The target is a DUF218 domain-containing protein from Cruoricaptor ignavus, possibly just one domain of it: MKNFILKSALFALLIFATLNCRGGIPDEQSETDKETLIILGFPANADGTPSVLMKYRLDKALKIYNPEKTVAIITTGGAVQNKFEEAVVMKNYLVQKGIPAEKIFAETSAKSTFGNAHYSSKIIKKKNLPNPVIVTSEEHRERAAWTFSLFLENFRMAN

The starting binder is a nanobody of 121 residues: QVQLVESGGGLVQAGGSLRLSCAASGYTFNIVMMGWFRQAPGKEREGVAAMDFIDGITLYADSVKGRFTISRDKGKNTVYLQMDSLKPEDTATYYCAAVGYPNPSSNARQWGQGTQVTVSS

Predicted structure:
């Protein structure tokens, strides 16, 4: 009688442990609900304010942003056309719009679309970030998609 | 599927040049982009250069810009990497990669076997 009860308890414990949805462990349901935004940089204005096209990309990302679904944002782009690091300017804009700073990773090594894809994909893999969504402008969309396909096996392009 | 074969690696002195080739075969009519990656011992694989087959635009890592040139034979799915002004830090196994239709967002990249480049000081 006691041995049967103990075996039943161990069996229930093993089933519970194998079915347990642990916090911080990704599963299929967690990945389908959660996403990561990757916002491709563009030169800031000479005074360090967001340029028109930079703001267009940032505002597109803000329309997609959902505090329950968006687990991270990568802003990607270094100082290319001027001294202002594009990813930092973009991060500051998003924080001013109310996005928590701890969700935003400013990737500042990239100096091209190729660099955007390379360095942001390293962040995705290192942090195990789910379901990348690439955010850029319309005229750059197709180039960005194929460039990222060299680095990421699965992602989508923002509309 | 696509099969990729790299060639042209070898030993060269610093300041020298090498030309790598990557020939694609199989389902090649769907290729949209081909690129070169490299991996040095103890380091992660990194992107070097890529070419968009649709419009011919070329892309480069900052570390090789101005020294390396990616090109292709028109009408063929063979890409080249001309490597000039080689430095010891360019020493790596160089890999070719290809991506193509139907969809960039769910693309299984095709890789070659790699070719060794060694730059002596």

The site centres on a helical stretch of the target bearing Arg143, Ala145, Trp146, Thr147, Ser149, Leu150 and Phe151, with Phe114, Glu153 and Phe155 nearby. Numbering runs sequentially along each chain and follows no antibody scheme. All structures and binding effects here are inferred by computation, and none has been measured.

The first mutant has alanine in place of Val32, serine in place of Asp52 and aspartate in place of Pro104. It is predicted to bind less avidly than the starting design. Val32 and Pro104 both rest against target Trp146, whereas none of the new residues makes a steady contact. The pose shifts: binder Ile54 reaches Trp146, but binder Ser105 lets go of target Phe155. Losing nonpolar cover around the tryptophan is a plausible cost.

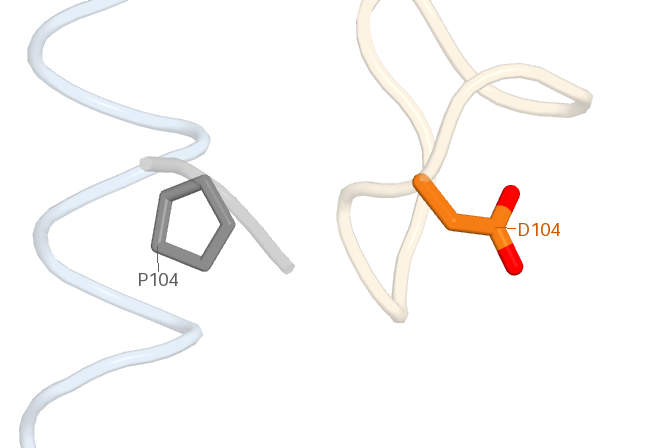
Aspartate in place of Pro104, with the old binder laid onto the new pose and no target residue near enough to draw; close-ups show old side chains gray, new ones orange and target residues blue. In every panel, a dashed line is a polar contact in that particular model; the discussion ignores those that don't recur across predictions.

With methionine in place of Ala50, tyrosine in place of Pro104 and histidine in place of Asn107, predicted affinity is greatly diminished versus the start. Ala50 lies against target Phe114, Pro104 against target Ala145 and Trp146, and Asn107 pairs backbone to backbone with target Glu153. All three replacements are larger and may crowd the interface, but the mutant has no reliable pose to confirm that.

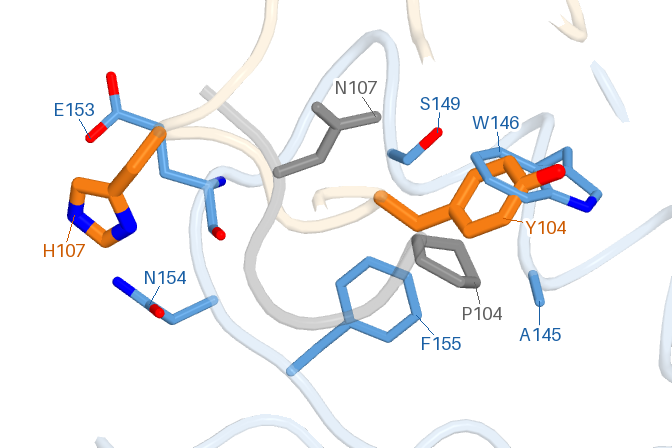
Tyrosine in place of Pro104 and histidine in place of Asn107, overlaid on the earlier pose near target Ala145, Trp146 and Glu153.

Isoleucine in place of Val32, serine in place of Ala50 and leucine in place of Ile57 leave expected affinity severely compromised. The original residues touch target Trp146, Phe114 and Arg143, respectively. Although the edits are chemically modest, the mutant cannot be placed with confidence, and the contacts do not explain so large a loss.

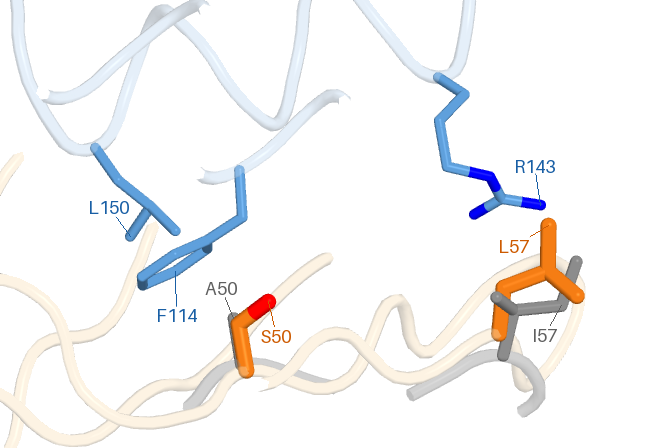
Serine in place of Ala50 and leucine in place of Ile57, overlaid on the earlier pose with target Phe114, Arg143 and Leu150.

What phenylalanine in place of Met33 and tryptophan in place of Arg109 do to predicted binding is weaken it sharply. Met33 fits among target Trp146, Thr147 and Leu150. Arg109, in CDR3, forms a salt bridge with target Glu153 and a hydrogen bond to the backbone of Leu150. The new pose is uncertain, but tryptophan cannot supply that charge, and a rigid ring may fit poorly where methionine can bend.

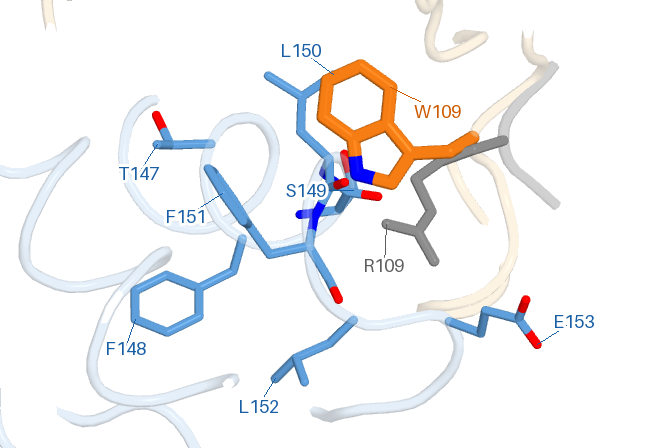
Tryptophan in place of Arg109, overlaid on the earlier pose beside target Leu150, Phe151 and Glu153.

Judged against the start, the mutant with valine in place of Gly100 and asparagine in place of Ser105 has a far looser predicted hold. Gly100 only grazes target Trp146, while Ser105 lies against target Phe155 and hydrogen bonds to its backbone. No dependable pose emerges. Valine allows fewer backbone shapes than glycine, so a distorted CDR3 is one possibility.

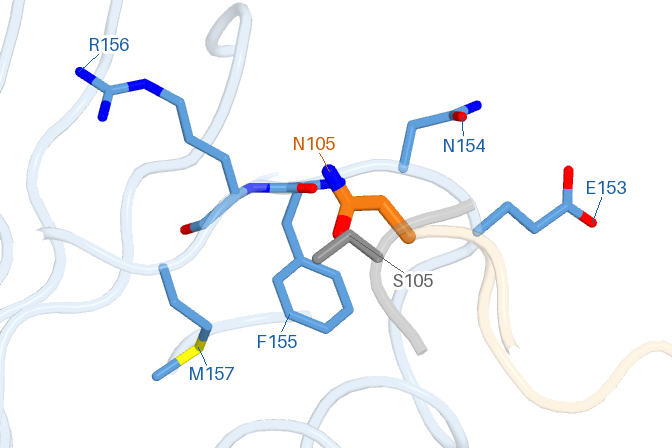
Asparagine in place of Ser105, overlaid on the earlier pose along target Glu153 to Met157.

Isoleucine in place of Met33, together with asparagine in place of Ser105, seems to hurt modelled binding. Ile33 keeps methionine's contacts with target Trp146 and Leu150 but drops Thr147. Asn105 has no steady partner, so the hydrogen bonds to target Phe155 disappear. Either loss could be responsible.

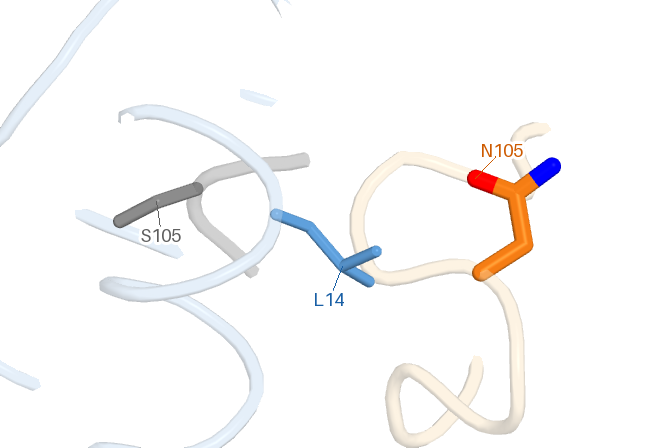
Asparagine in place of Ser105, with the old binder laid onto the new pose and target Leu14 drawn.

The mutant with glutamine in place of Met33, lysine in place of Pro104 and aspartate in place of Ser105 is expected to bind far less avidly than the start. Its placement is unresolved. The original residues cover a largely nonpolar surface, including target Trp146, Leu150 and Phe155, where polar or charged groups would probably shed water for little return.

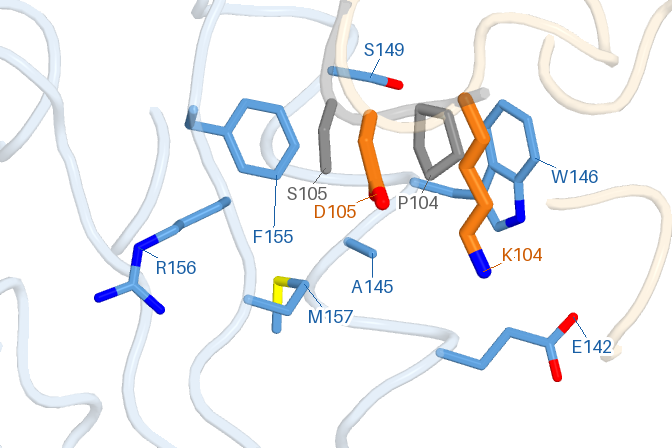
Lysine in place of Pro104 and aspartate in place of Ser105, overlaid on the earlier pose near target Ala145, Trp146 and Phe155.

With phenylalanine in place of Tyr101, aspartate in place of Ser105 and tyrosine in place of Arg109, computed affinity is much diminished. Phenylalanine retains the ring that meets target Trp146, but the other edits alter the partners of target Phe155 and Glu153. Removing a positive charge and adding a negative one near that glutamate may be unfavorable, though there is no trustworthy pose to inspect.

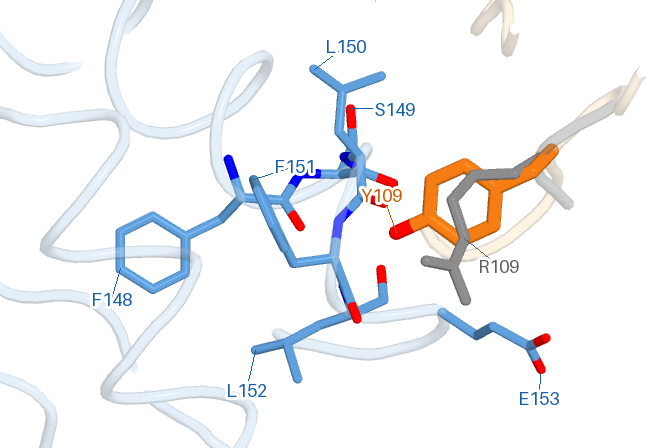
Tyrosine in place of Arg109, overlaid on the earlier pose beside target Ser149, Leu150 and Glu153.

For isoleucine in place of Met33 and tyrosine in place of Asp52, predicted affinity is improved over the start. Asp52 hardly reaches target Arg143, whereas Tyr52 lies against both Arg143 and Trp146, flat side chains well suited to an aromatic neighbour. Ile33 again touches target Trp146 and Leu150. Since it also appears in an earlier losing mutant, tyrosine is the likelier contributor, although neither edit is tested alone. Both are carried forward in the best design so far.

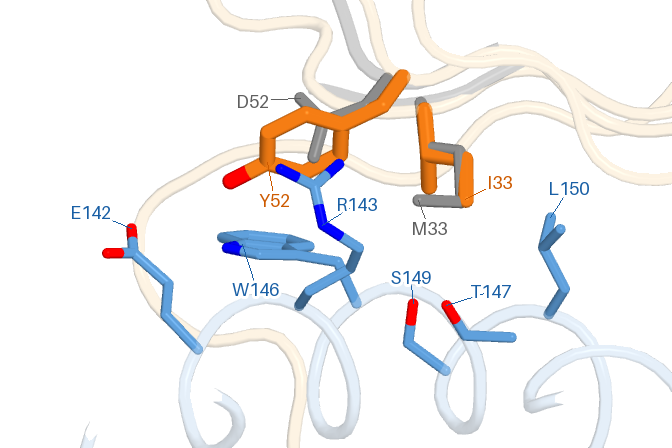
Isoleucine in place of Met33 and tyrosine in place of Asp52, among target Arg143, Trp146, Thr147 and Leu150.

What asparagine in place of Tyr52 and histidine in place of Ser105 do to modelled binding is weaken it greatly. Asn52 loses target Arg143 and merely brushes Trp146. His105 keeps a hydrogen bond to target Phe155 and reaches Met157, but loses the backbone-to-backbone pairing. Binder Asp62 also leaves target Lys111. The missing aromatic ring is a likely cause, though not the only candidate.

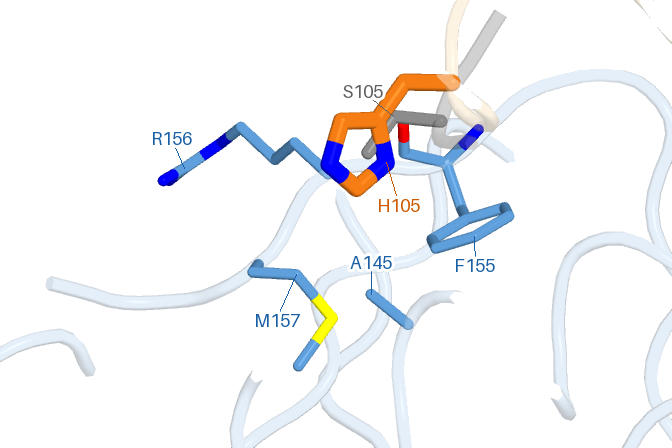
Histidine in place of Ser105, beside target Phe155, Arg156 and Met157.

Judged against the best design so far, the mutant with aspartate in place of Phe29, lysine in place of Ser106 and tyrosine in place of Asn107 has a firmer predicted hold. Asn107 by now only skims target Glu153, while Tyr107 settles against target Ala145, Trp146 and Ser149. Neither Asp29 nor Lys106 makes a steady contact. Elsewhere, binder Ile54 gains Trp146 as binder Val99 and Tyr101 lose it, and binder Asp62 leaves target Lys111. Another ring against the helix plausibly explains the gain, but the edits come together and all three are kept.

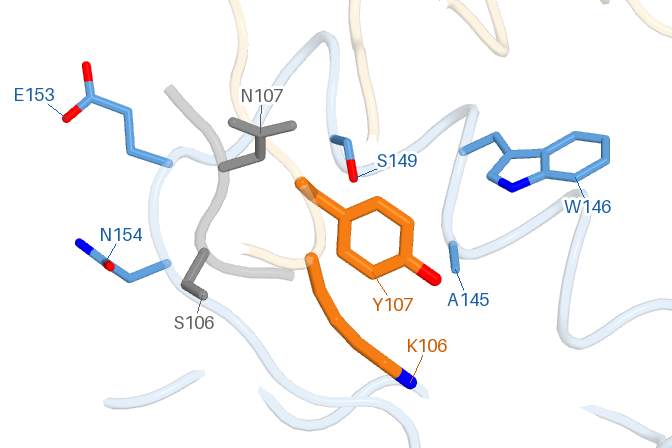
Tyrosine in place of Asn107 and lysine in place of Ser106, with target Ala145, Trp146, Ser149 and Glu153.

Methionine in place of Ala50, aspartate in place of Tyr52 and lysine in place of Arg109 seem to hurt predicted binding badly. The binder adopts a different pose, in which Met50 touches target Phe4, Phe114, Trp146 and Leu150. Tyr52's packing and the hydrogen bond it now makes to target Thr147 give way to an aspartate against Phe114. Lys109 holds nothing steadily, hinting that charge alone may not replace arginine's broad, hydrogen-bonding tip.

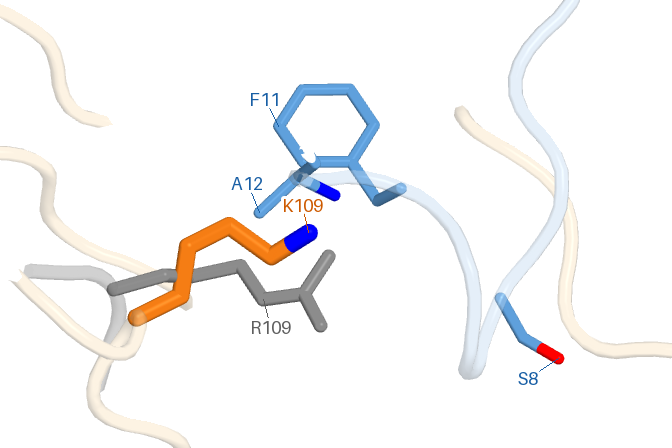
Lysine in place of Arg109, with the old binder laid onto the new pose near target Ser8, Phe11 and Ala12.

The mutant with aspartate in place of Gly56, alanine in place of Thr58 and valine in place of Pro102 is expected to bind more avidly than the best design so far. None of these positions steadily touches the target before or after, so contacts do not explain the gain. An effect on the shape of CDR2 or CDR3 is conceivable. All three edits are carried forward.

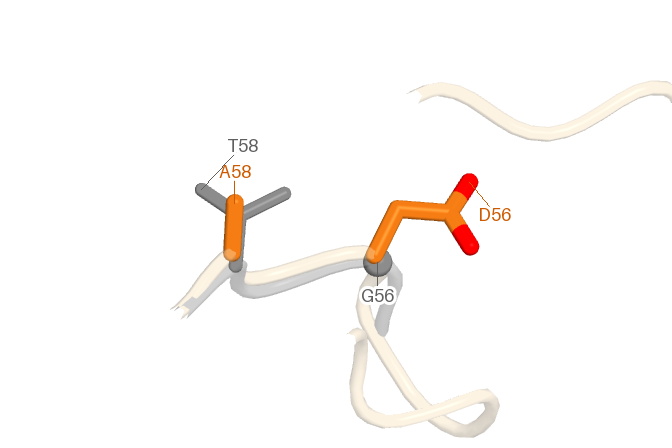
Aspartate in place of Gly56 and alanine in place of Thr58, with no target residue close enough to draw.

With leucine in place of Tyr52 and threonine in place of Ile54, predicted affinity is steeply diminished. Leu52 still meets target Arg143 and Trp146 but cannot hydrogen bond to Thr147. Thr54 still meets Trp146, with a smaller, more polar side chain. Simply touching these residues appears insufficient: the ring, its hydroxyl or isoleucine's nonpolar bulk may each matter.

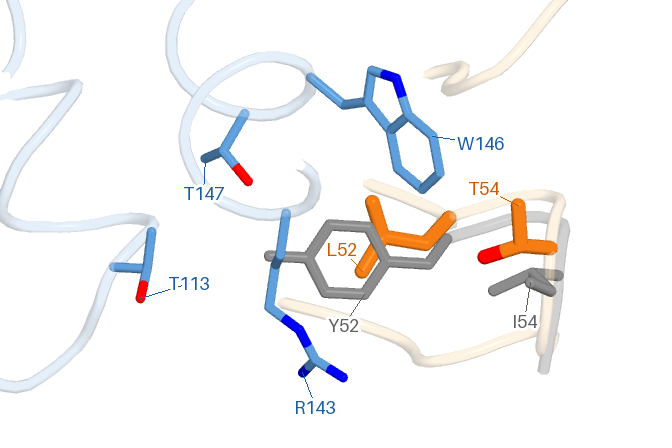
Leucine in place of Tyr52 and threonine in place of Ile54, near target Arg143, Trp146 and Thr147.

Methionine in place of Gly35, glutamate in place of Tyr52 and tryptophan in place of Tyr107 leave computed affinity heavily compromised. Gly35 sits just within reach of target Leu150, perhaps without room for a long side chain. The other edits remove both tyrosines at target Trp146, including the hydrogen bond Tyr107 now makes to it. With no credible pose, these effects cannot be separated.

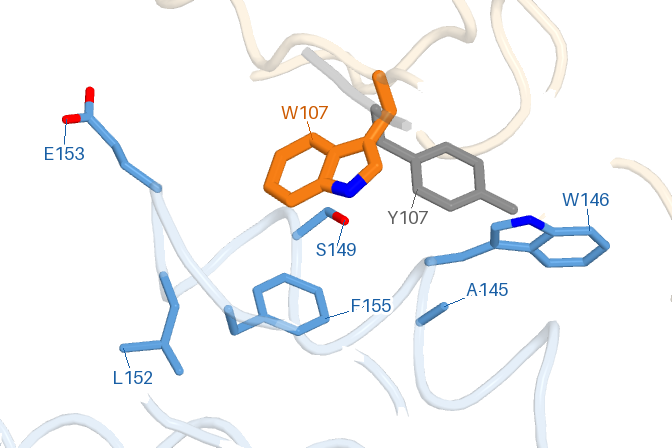
Tryptophan in place of Tyr107, overlaid on the earlier pose near target Ala145, Trp146 and Ser149.

What lysine in place of Ile33, tyrosine in place of Leu59 and histidine in place of Arg109 do to expected binding is weaken it drastically. The pose is again uncertain. Lysine would bring charge to Ile33's nonpolar seat on target Trp146 and Leu150, and tyrosine would add bulk where Leu59 meets target Phe114. Histidine, short and mostly neutral, is unlikely to preserve the salt bridge to target Glu153.

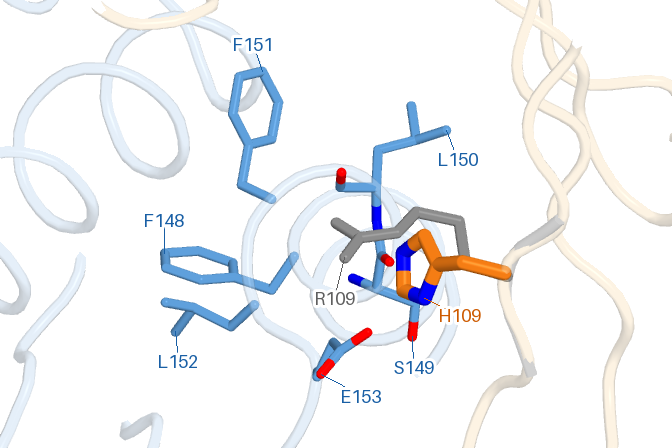
Histidine in place of Arg109, overlaid on the earlier pose beside target Leu150 and Glu153.

Judged against the best design so far, the mutant with glutamate in place of Ile33, methionine in place of Ala50 and threonine in place of Tyr52 has a much looser predicted hold. It cannot be positioned reliably. Plausible costs are a charge against target Trp146 and Leu150, crowding at target Phe114, and a residue too short to span target Arg143, Trp146 and Thr147 as tyrosine does.

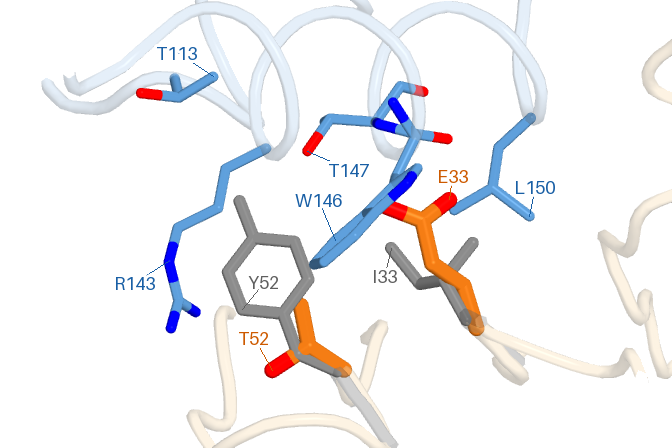
Glutamate in place of Ile33 and threonine in place of Tyr52, overlaid on the earlier pose with target Arg143, Trp146, Thr147 and Leu150.

The best design overall carries Asp29, Ile33, Tyr52, Asp56, Ala58, Val102, Lys106 and Tyr107. It has a confidently modelled interface and is predicted to bind far better than the start.

Its sequence is: QVQLVESGGGLVQAGGSLRLSCAASGYTDNIVIMGWFRQAPGKEREGVAAMYFIDDIALYADSVKGRFTISRDKGKNTVYLQMDSLKPEDTATYYCAAVGYVNPSKYARQWGQGTQVTVSS

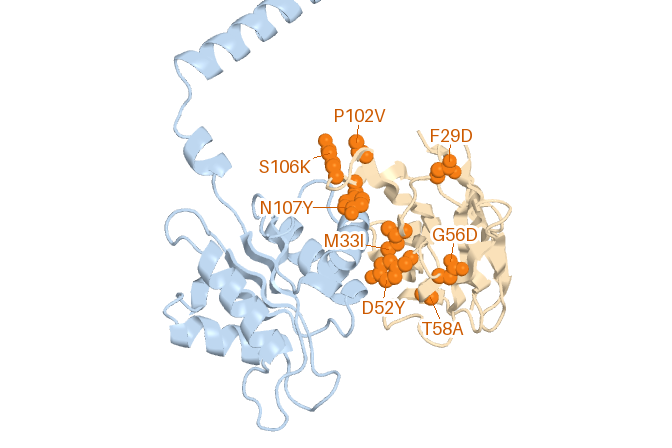
The whole final complex, with the target pale blue, the binder pale orange and side chains that differ from the start as orange spheres.

The predictions favor a binder that surrounds target Trp146 with nonpolar and aromatic side chains. Binder Val32, Ile33 and Ile54 supply aliphatic packing, while Tyr52 and Tyr107 each combine a ring with a hydrogen bond, to target Thr147 and Trp146 respectively. Binder Ile33, Phe37 and Val99 cover target Leu150, and binder Ala50 and Leu59 meet target Phe114. Two salt bridges complete the interface: binder Asp55 to target Arg143, and binder Arg109 to target Glu153.

They disfavor charged or polar residues at binder position 33, anything larger than alanine at 50, and replacing Tyr52 or Arg109. Every mutant altering Pro104 or Ser105 also fares worse, although neither is among the final design's contacts. Because each mutant combines edits, these preferences are patterns across mutants rather than isolated effects.